# Designing an antibody against a DUF2795 domain

The chosen site on this DUF2795 domain-containing protein from Actinomycetota is largely helical and crowded with charge. Acids and arginines lie side by side, so a binder group that attracts one residue may repel its neighbour.

Target: MALKVEELRDEYMDRLLDRITEVRYPSKELLDRAENLAYTPEQAERLVRYLIATVENARYPSHQLMDRVERILFGIPGR

Starting antibody Fv: VH: DVKLVESGGGLVKPGGSLKLSCAASGFTFDSPFMSWVRQTPEKRLEWVAIIYYGSGSKYYSDSVKGRFTISRDNAKNTLYLQMSSLKSEDTAMYYCTRGNGRGPALHIFGYWGQGTSVTVSS VL: DIQMTQSPASLSASVGETVTITCRASGNIYRWLAWYQQKQGKSPQLLVYNAKRLEDGVPSRFSGSGSGTQYSLKINSLQPEDFGSYYCQHGYLDSVTFGGGTKLEIK

Predicted starting complex, target first:
Amino acid sequence: MALKVEELRDEYMDRLLDRITEVRYPSKELLDRAENLAYTPEQAERLVRYLIATVENARYPSHQLMDRVERILFGIPGR
Amino acid sequence: DVKLVESGGGLVKPGGSLKLSCAASGFTFDSPFMSWVRQTPEKRLEWVAIIYYGSGSKYYSDSVKGRFTISRDNAKNTLYLQMSSLKSEDTAMYYCTRGNGRGPALHIFGYWGQGTSVTVSS
Amino acid sequence: DIQMTQSPASLSASVGETVTITCRASGNIYRWLAWYQQKQGKSPQLLVYNAKRLEDGVPSRFSGSGSGTQYSLKINSLQPEDFGSYYCQHGYLDSVTFGGGTKLEIK
């Protein structure tokens, strides 16, 4: 039971992270959910790398996107 | 539907220059970038350059950095590749590509033109 | 700088067989991998993105899998139109790399 729940959790996180990279403009809610649920270093790194690429390629990256990157990398409260 | 048509290829001597064009039609703002990918005579695919629509950011492979310039004219829906200091290793079929309308972080080439041939030979 | 090692370089198979093509990355690519099909005399076409997502219009006999550094494309029950070349590809920012390709020929 516990091992199956952990496997399903990892599958859900993979699907969530895939969904974020599949949509052109992921919602704040999707990003919040991914940020709150990413528990492994690989999951966090995958999300951060996506966000860095998004900031790099935005005409004017929002403070919100930059705050997310900083929260994940440095543990800074900046909401 | 998205349609990409390349032009401007040809035969050129080493050290020469060429400018490739890619006319885009049916284009929507679903994709944040366009790109050039080349296929060598040995059938290897090599990425050349990417340009982002929003930021205007440009990335180049190490093999062409400093020699090629990617640009776009949004009013004409046209992508360009200015090639200078051409080498025999630049001989290839050059494809204009565009992302598949999915997010900006992944370089996924969803749409390809038919290509324009560049031959660099003495 | 990520290098992609694709295998096999060539493969012969009969219609109806199932084949698997693999790509190994030199480092973690976080499932950011695509597969392309190129038929003789045509430009490449996207089959799979994000390692396992089929592009619209691609038959379900194609499937992608993998994570970390190892990825595979599986083609179940080969059809005559599936013969051609296949390429994997990873890209992130200024690092875009294709595998060396696999030529799939009819036996």

All structures and binding effects here are computed, with none measured. Numbering is sequential along each chain. Binder residues are marked heavy or light, and unmarked residues are the target's. Each step makes replacements in the template, the best design so far.

## Step 1: heavy Y59->R, light Y92->D, light L93->A

What follows from replacing three bulky CDR-H2 and CDR-L3 residues?

Prediction: Affinity decreases. In the template, heavy Y59 hydrogen-bonds to E56 and N57, light Y92 rests on R49 and A53, and light L93 covers A53 and E56. The variant has no reliable pose, and no single replacement can be blamed.

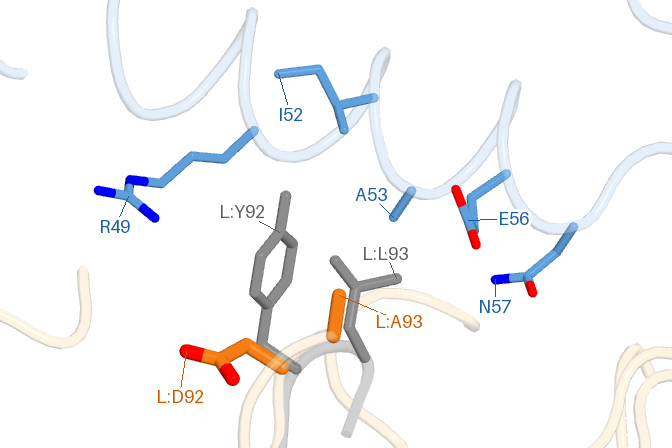
Light L93->A and Y92->D overlaid on the template's pose near R49, A53 and E56, with old side chains gray, new ones orange and target residues blue. Dashes in these pictures mark polar contacts in a single prediction; the text counts only contacts that most of the models share.

## Step 2: light N50->D

Can an acid stand in for this CDR-L2 amide?

Prediction: The variant comes out behind. Light N50 hydrogen-bonds to T21, between the acidic D18 and E22. The new pose is uncertain, but aspartate plausibly brings repulsion while giving up a hydrogen-bond donor.

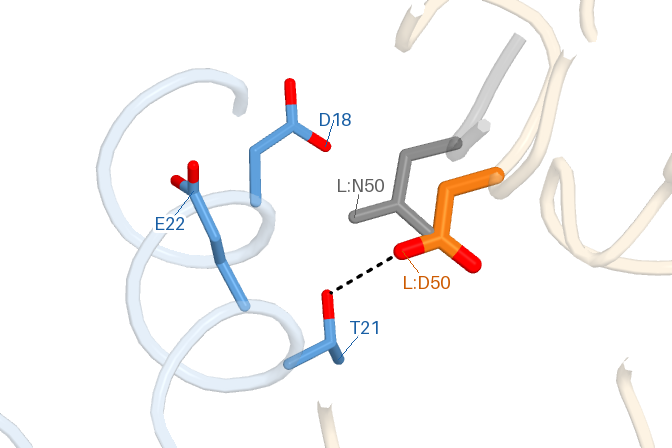
Light N50->D with D18, T21 and E22.

## Step 3: heavy F29->D, heavy A105->S, light R53->K

How do two more polar residues and a swap of bases fare?

Prediction: Binding weakens. The template's heavy F29 backbone bonds to R24, heavy A105 lies against Y50, and light R53 forms salt bridges with D18 and E22. With the variant's placement unresolved, their shares are unknown.

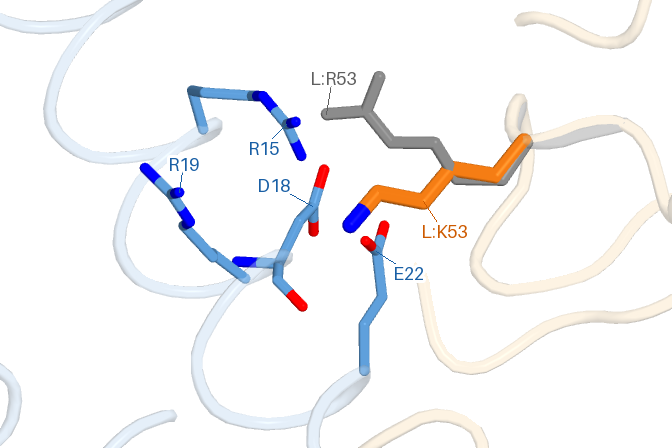
Light R53->K overlaid on the template's pose near R15, D18 and E22.

## Step 4: light W32->E

What if a CDR-L1 tryptophan becomes an acid?

Prediction: Affinity increases. Light W32 lies against R46 and R49, whereas glutamate forms a salt bridge with R49. Charge pairing seems to suit this basic patch better than an aromatic ring. This design becomes the template.

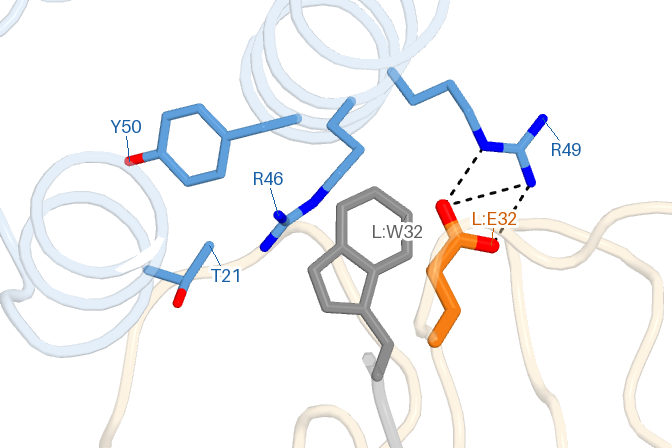
Light W32->E with R46, R49 and Y50.

## Step 5: heavy R102->N

Does this CDR-H3 position need its charge?

Prediction: Affinity is about level. Both side chains lean on E22, suggesting that the charge adds little. The template stays.

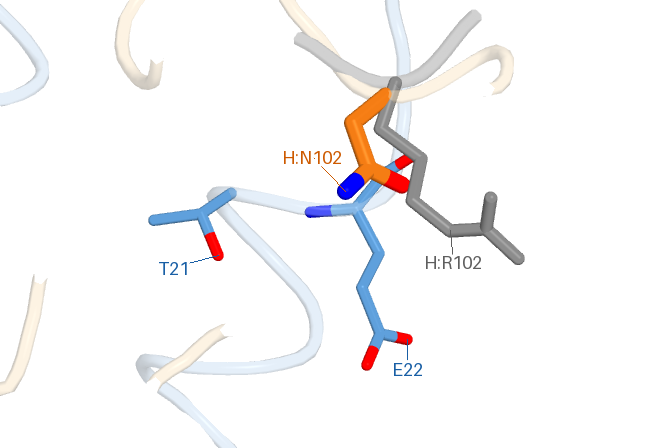
Heavy R102->N with T21 and E22.

## Step 6: heavy G54->K, heavy R102->I, light Y30->S

What comes of changing CDR-H2, CDR-H3 and CDR-L1 together?

Prediction: The combination falls behind, with no dependable pose. Heavy G54 only grazes N57 and R59, and heavy R102 meets E22. Light Y30 spans E42, E45 and R49, so shrinking it is one possible cause.

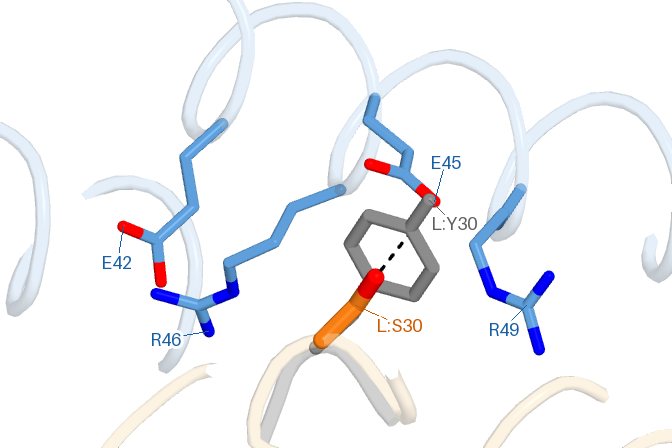
Light Y30->S with E42, E45, R46 and R49.

## Step 7: heavy P32->K, light Y30->L, light Y92->K

Can lysines and a leucine replace a proline and two tyrosines?

Prediction: Affinity drops sharply, and the pose is unclear. Heavy P32 merely brushes N57, but both light tyrosines flank R49. Losing their rings and putting lysine near that arginine could each contribute.

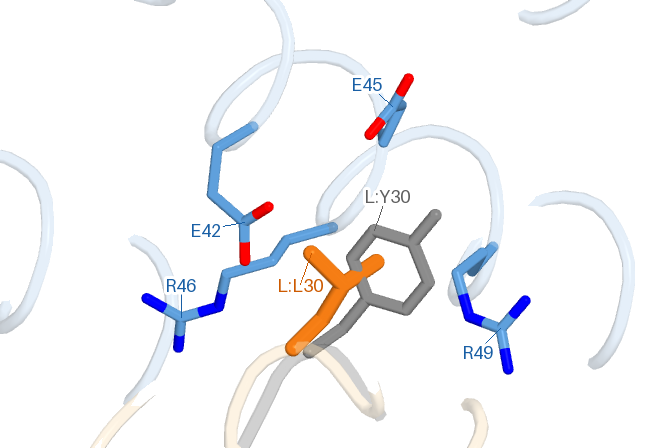
Light Y30->L overlaid on the template's pose near E42, E45 and R49.

## Step 8: heavy Y53->E

What does an acid do in CDR-H2?

Prediction: The replacement strengthens binding. Heavy Y53 hardly reaches N57, and glutamate has no lasting partner, so local contacts do not explain the gain. Elsewhere, light N50 picks up packing and a hydrogen bond with D18. This becomes the template.

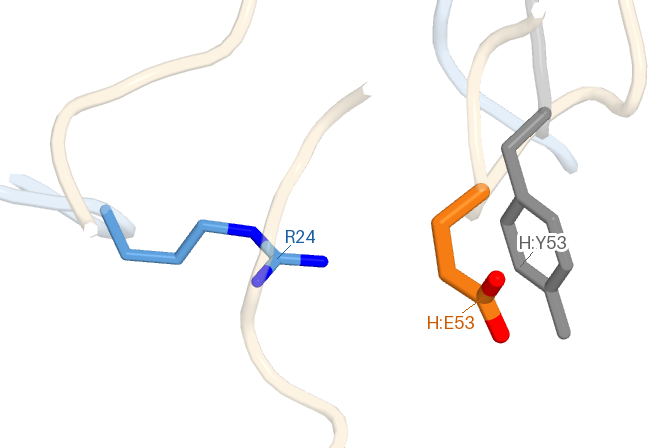
Heavy Y53->E with R24.

## Step 9: heavy G54->P

Does the next position accept proline?

Prediction: Affinity decreases. Glycine skims N57 and R59, proline skims only R59, and light N50 loses its D18 contacts. Proline may restrict a backbone shape that the loop needs.

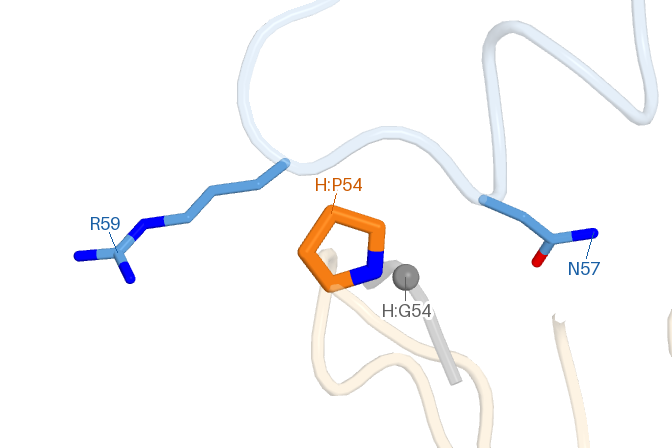
Heavy G54->P with N57 and R59.

## Step 10: heavy H107->Y

Does a larger ring matter in CDR-H3?

Prediction: Binding is essentially unchanged. Neither ring holds a steady target contact, although light N50 loses its hydrogen bond to D18. The template keeps histidine.

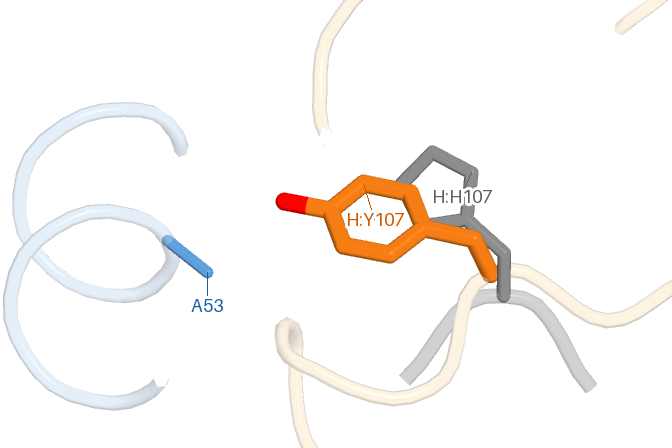
Heavy H107->Y with A53.

## Step 11: heavy R102->Y

How does an aromatic ring compare with arginine here?

Prediction: The two come out even. Tyrosine also rests on E22, and heavy P104 gains contact with T54. The position appears tolerant, and the template stays.

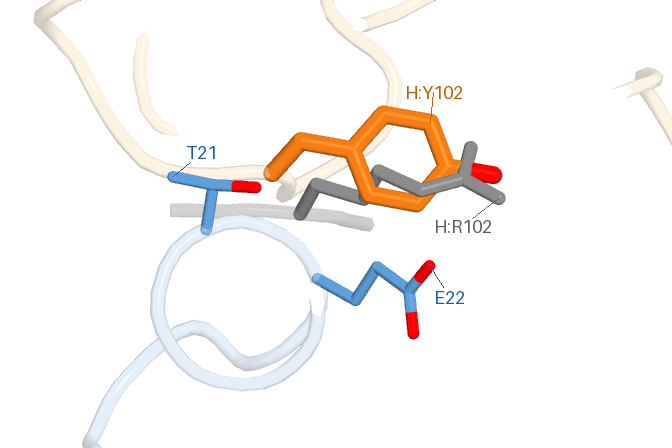
Heavy R102->Y with T21 and E22.

## Step 12: heavy G103->I

What happens when a CDR-H3 glycine gains a branched side chain?

Prediction: Binding weakens. A backbone-to-backbone hydrogen bond with T21 gives way to simple packing. Heavy P104 gains contact with R24, while heavy S55 stops packing against N57. Glycine probably lets the two backbones approach closely.

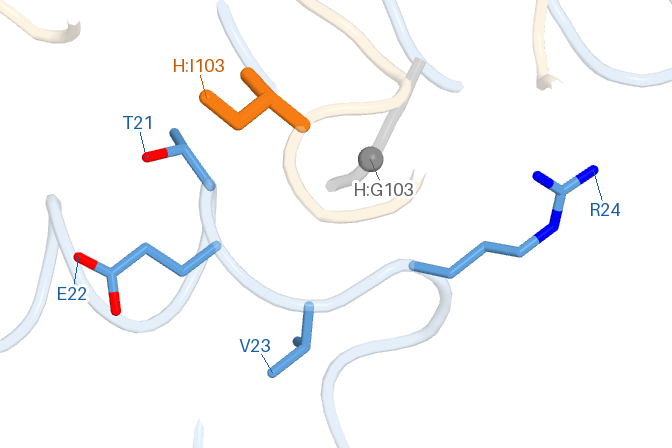
Heavy G103->I with T21, V23 and R24.

## Step 13: heavy G54->S, heavy L106->R, light Y92->I

How do serine, arginine and isoleucine fare across three loops?

Prediction: The variant comes out far behind and cannot be placed reliably. Besides altering the lightly engaged heavy G54, it removes heavy L106's nonpolar contact with T21 and the light Y92 hydroxyl that can bond to R49's backbone. Any of these may matter.

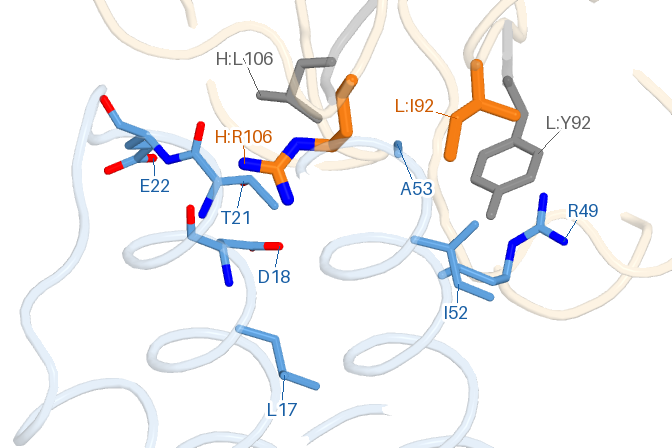
Heavy L106->R and light Y92->I overlaid on the template's pose near T21, R49 and A53.

## Step 14: heavy S31->G

Does this CDR-H1 serine need its side chain?

Prediction: Affinity holds roughly steady. Either residue just brushes R24, so little seems at stake, though light R53 gains packing against R15. The template stays.

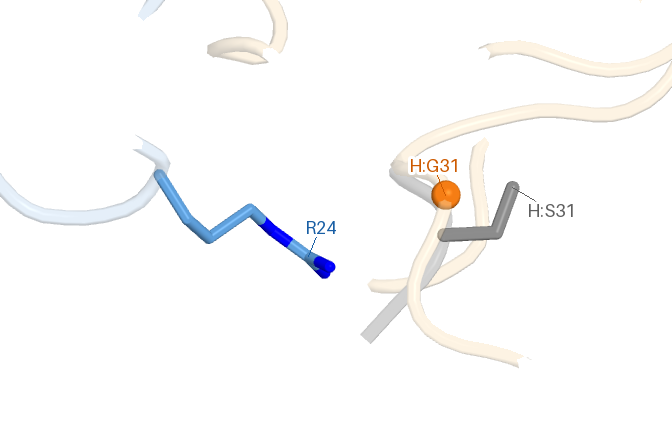
Heavy S31->G with R24.

## Step 15: light L93->E

What does glutamate do in place of this CDR-L3 leucine?

Prediction: Affinity decreases greatly. Leucine covers A53 and E56. No trustworthy pose emerges for glutamate, which would likely put charge against a methyl group and another acid.

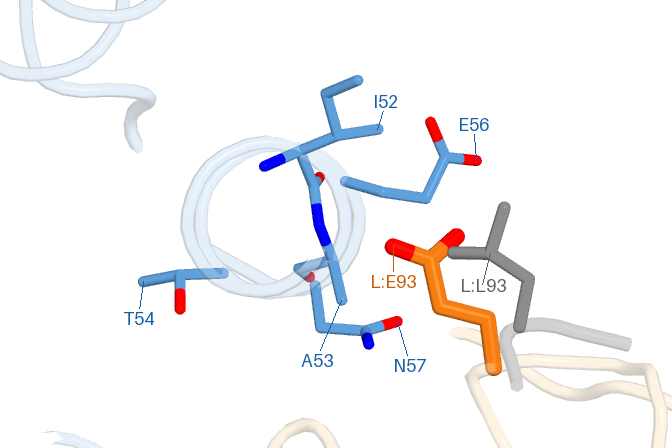
Light L93->E overlaid on the template's pose near A53 and E56.

## Step 16: heavy S31->P, heavy Y52->F, heavy H107->Y

What follows from one replacement in each heavy-chain CDR?

Prediction: Binding strengthens greatly. Heavy P31 still only grazes R24 and heavy F52 keeps the packing on N57, but heavy Y107 now hydrogen-bonds to N57. Heavy D30 gains a salt bridge with R24, and the backbones of heavy G54 and heavy G103 bond to R59 and V23, respectively.

Heavy H107->Y alone was neutral in step 10, so the gain seems to need at least one of its companions, perhaps to settle the loops. All three enter the template.

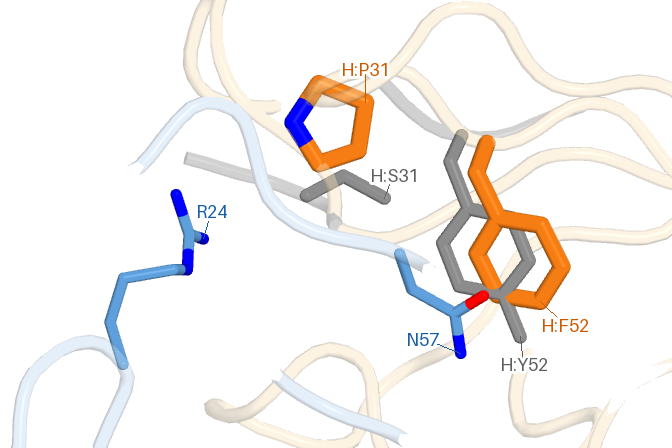
Heavy Y52->F and S31->P with R24 and N57.

## Step 17: heavy F52->Y, heavy S55->F, light E32->N

What if one hydroxyl returns, a serine becomes aromatic and an acid becomes an amide?

Prediction: The design falls far behind, its pose undetermined. Heavy F52 lies against N57, heavy S55 bonds to the E56 and N57 backbone, and light E32 pairs with R49. Losing the serine hydroxyl and the salt bridge are both plausible costs.

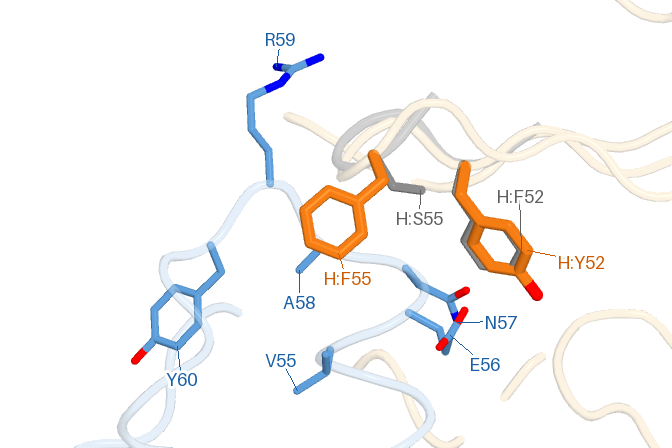
Heavy S55->F and F52->Y overlaid on the template's pose near E56, N57 and A58.

## Step 18: heavy G54->W, heavy R102->T, light Y49->N

How does added bulk in CDR-H2 combine with smaller residues in CDR-H3 and the light framework?

Prediction: Affinity decreases steeply. Heavy W54 meets R24 but lacks glycine's backbone bond to R59. Heavy T102 still touches E22, whereas light N49 loses tyrosine's packing and hydrogen bond there. Heavy S55 gains A58 contact but loses its E56 bond, and heavy A105 leaves A53. The causes cannot be separated.

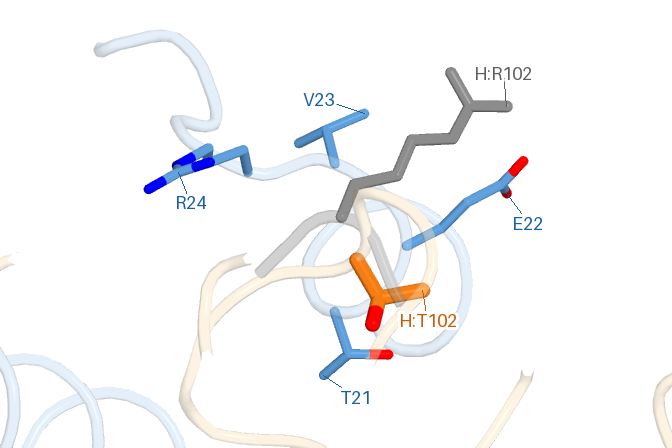
Heavy R102->T with T21, E22 and R24.

## The final design

The best design comes from step 16 and is predicted to bind far more strongly than the start, with a confidently modelled interface. It carries light W32->E and heavy S31->P, Y52->F, Y53->E and H107->Y.

Final sequences: VH: DVKLVESGGGLVKPGGSLKLSCAASGFTFDPPFMSWVRQTPEKRLEWVAIIFEGSGSKYYSDSVKGRFTISRDNAKNTLYLQMSSLKSEDTAMYYCTRGNGRGPALYIFGYWGQGTSVTVSS VL: DIQMTQSPASLSASVGETVTITCRASGNIYRELAWYQQKQGKSPQLLVYNAKRLEDGVPSRFSGSGSGTQYSLKINSLQPEDFGSYYCQHGYLDSVTFGGGTKLEIK

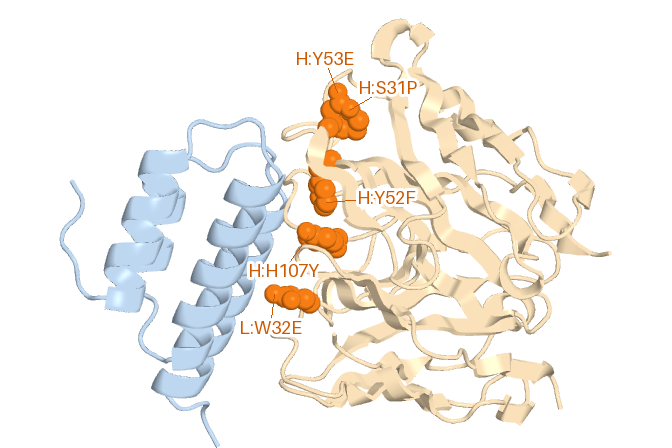
The final complex, with the target pale blue, the binder pale orange and side chains that differ from the start as orange spheres.

## What this target wants

The predictions favor an acid at light 32 facing R49, a neutral amide at light 50 by D18 and T21, and a nonpolar side chain at light 93 over A53 and E56. They favor glycine at heavy 54 and 103, whose backbones bond to the target. Around N57, they favor heavy F52 and Y107 in combination with heavy P31. Heavy E53 helps for unclear reasons, and heavy 102 tolerates varied side chains.

Light Y30, Y49 and Y92 and heavy S55 and L106 also carry the modelled interface, though they were replaced only in groups. Salt bridges join heavy D30 to R24, light R31 and K52 to D14, and light R53 to D18.

The predictions argue against acids at light 50 or 93, proline at heavy 54 and branched bulk at heavy 103.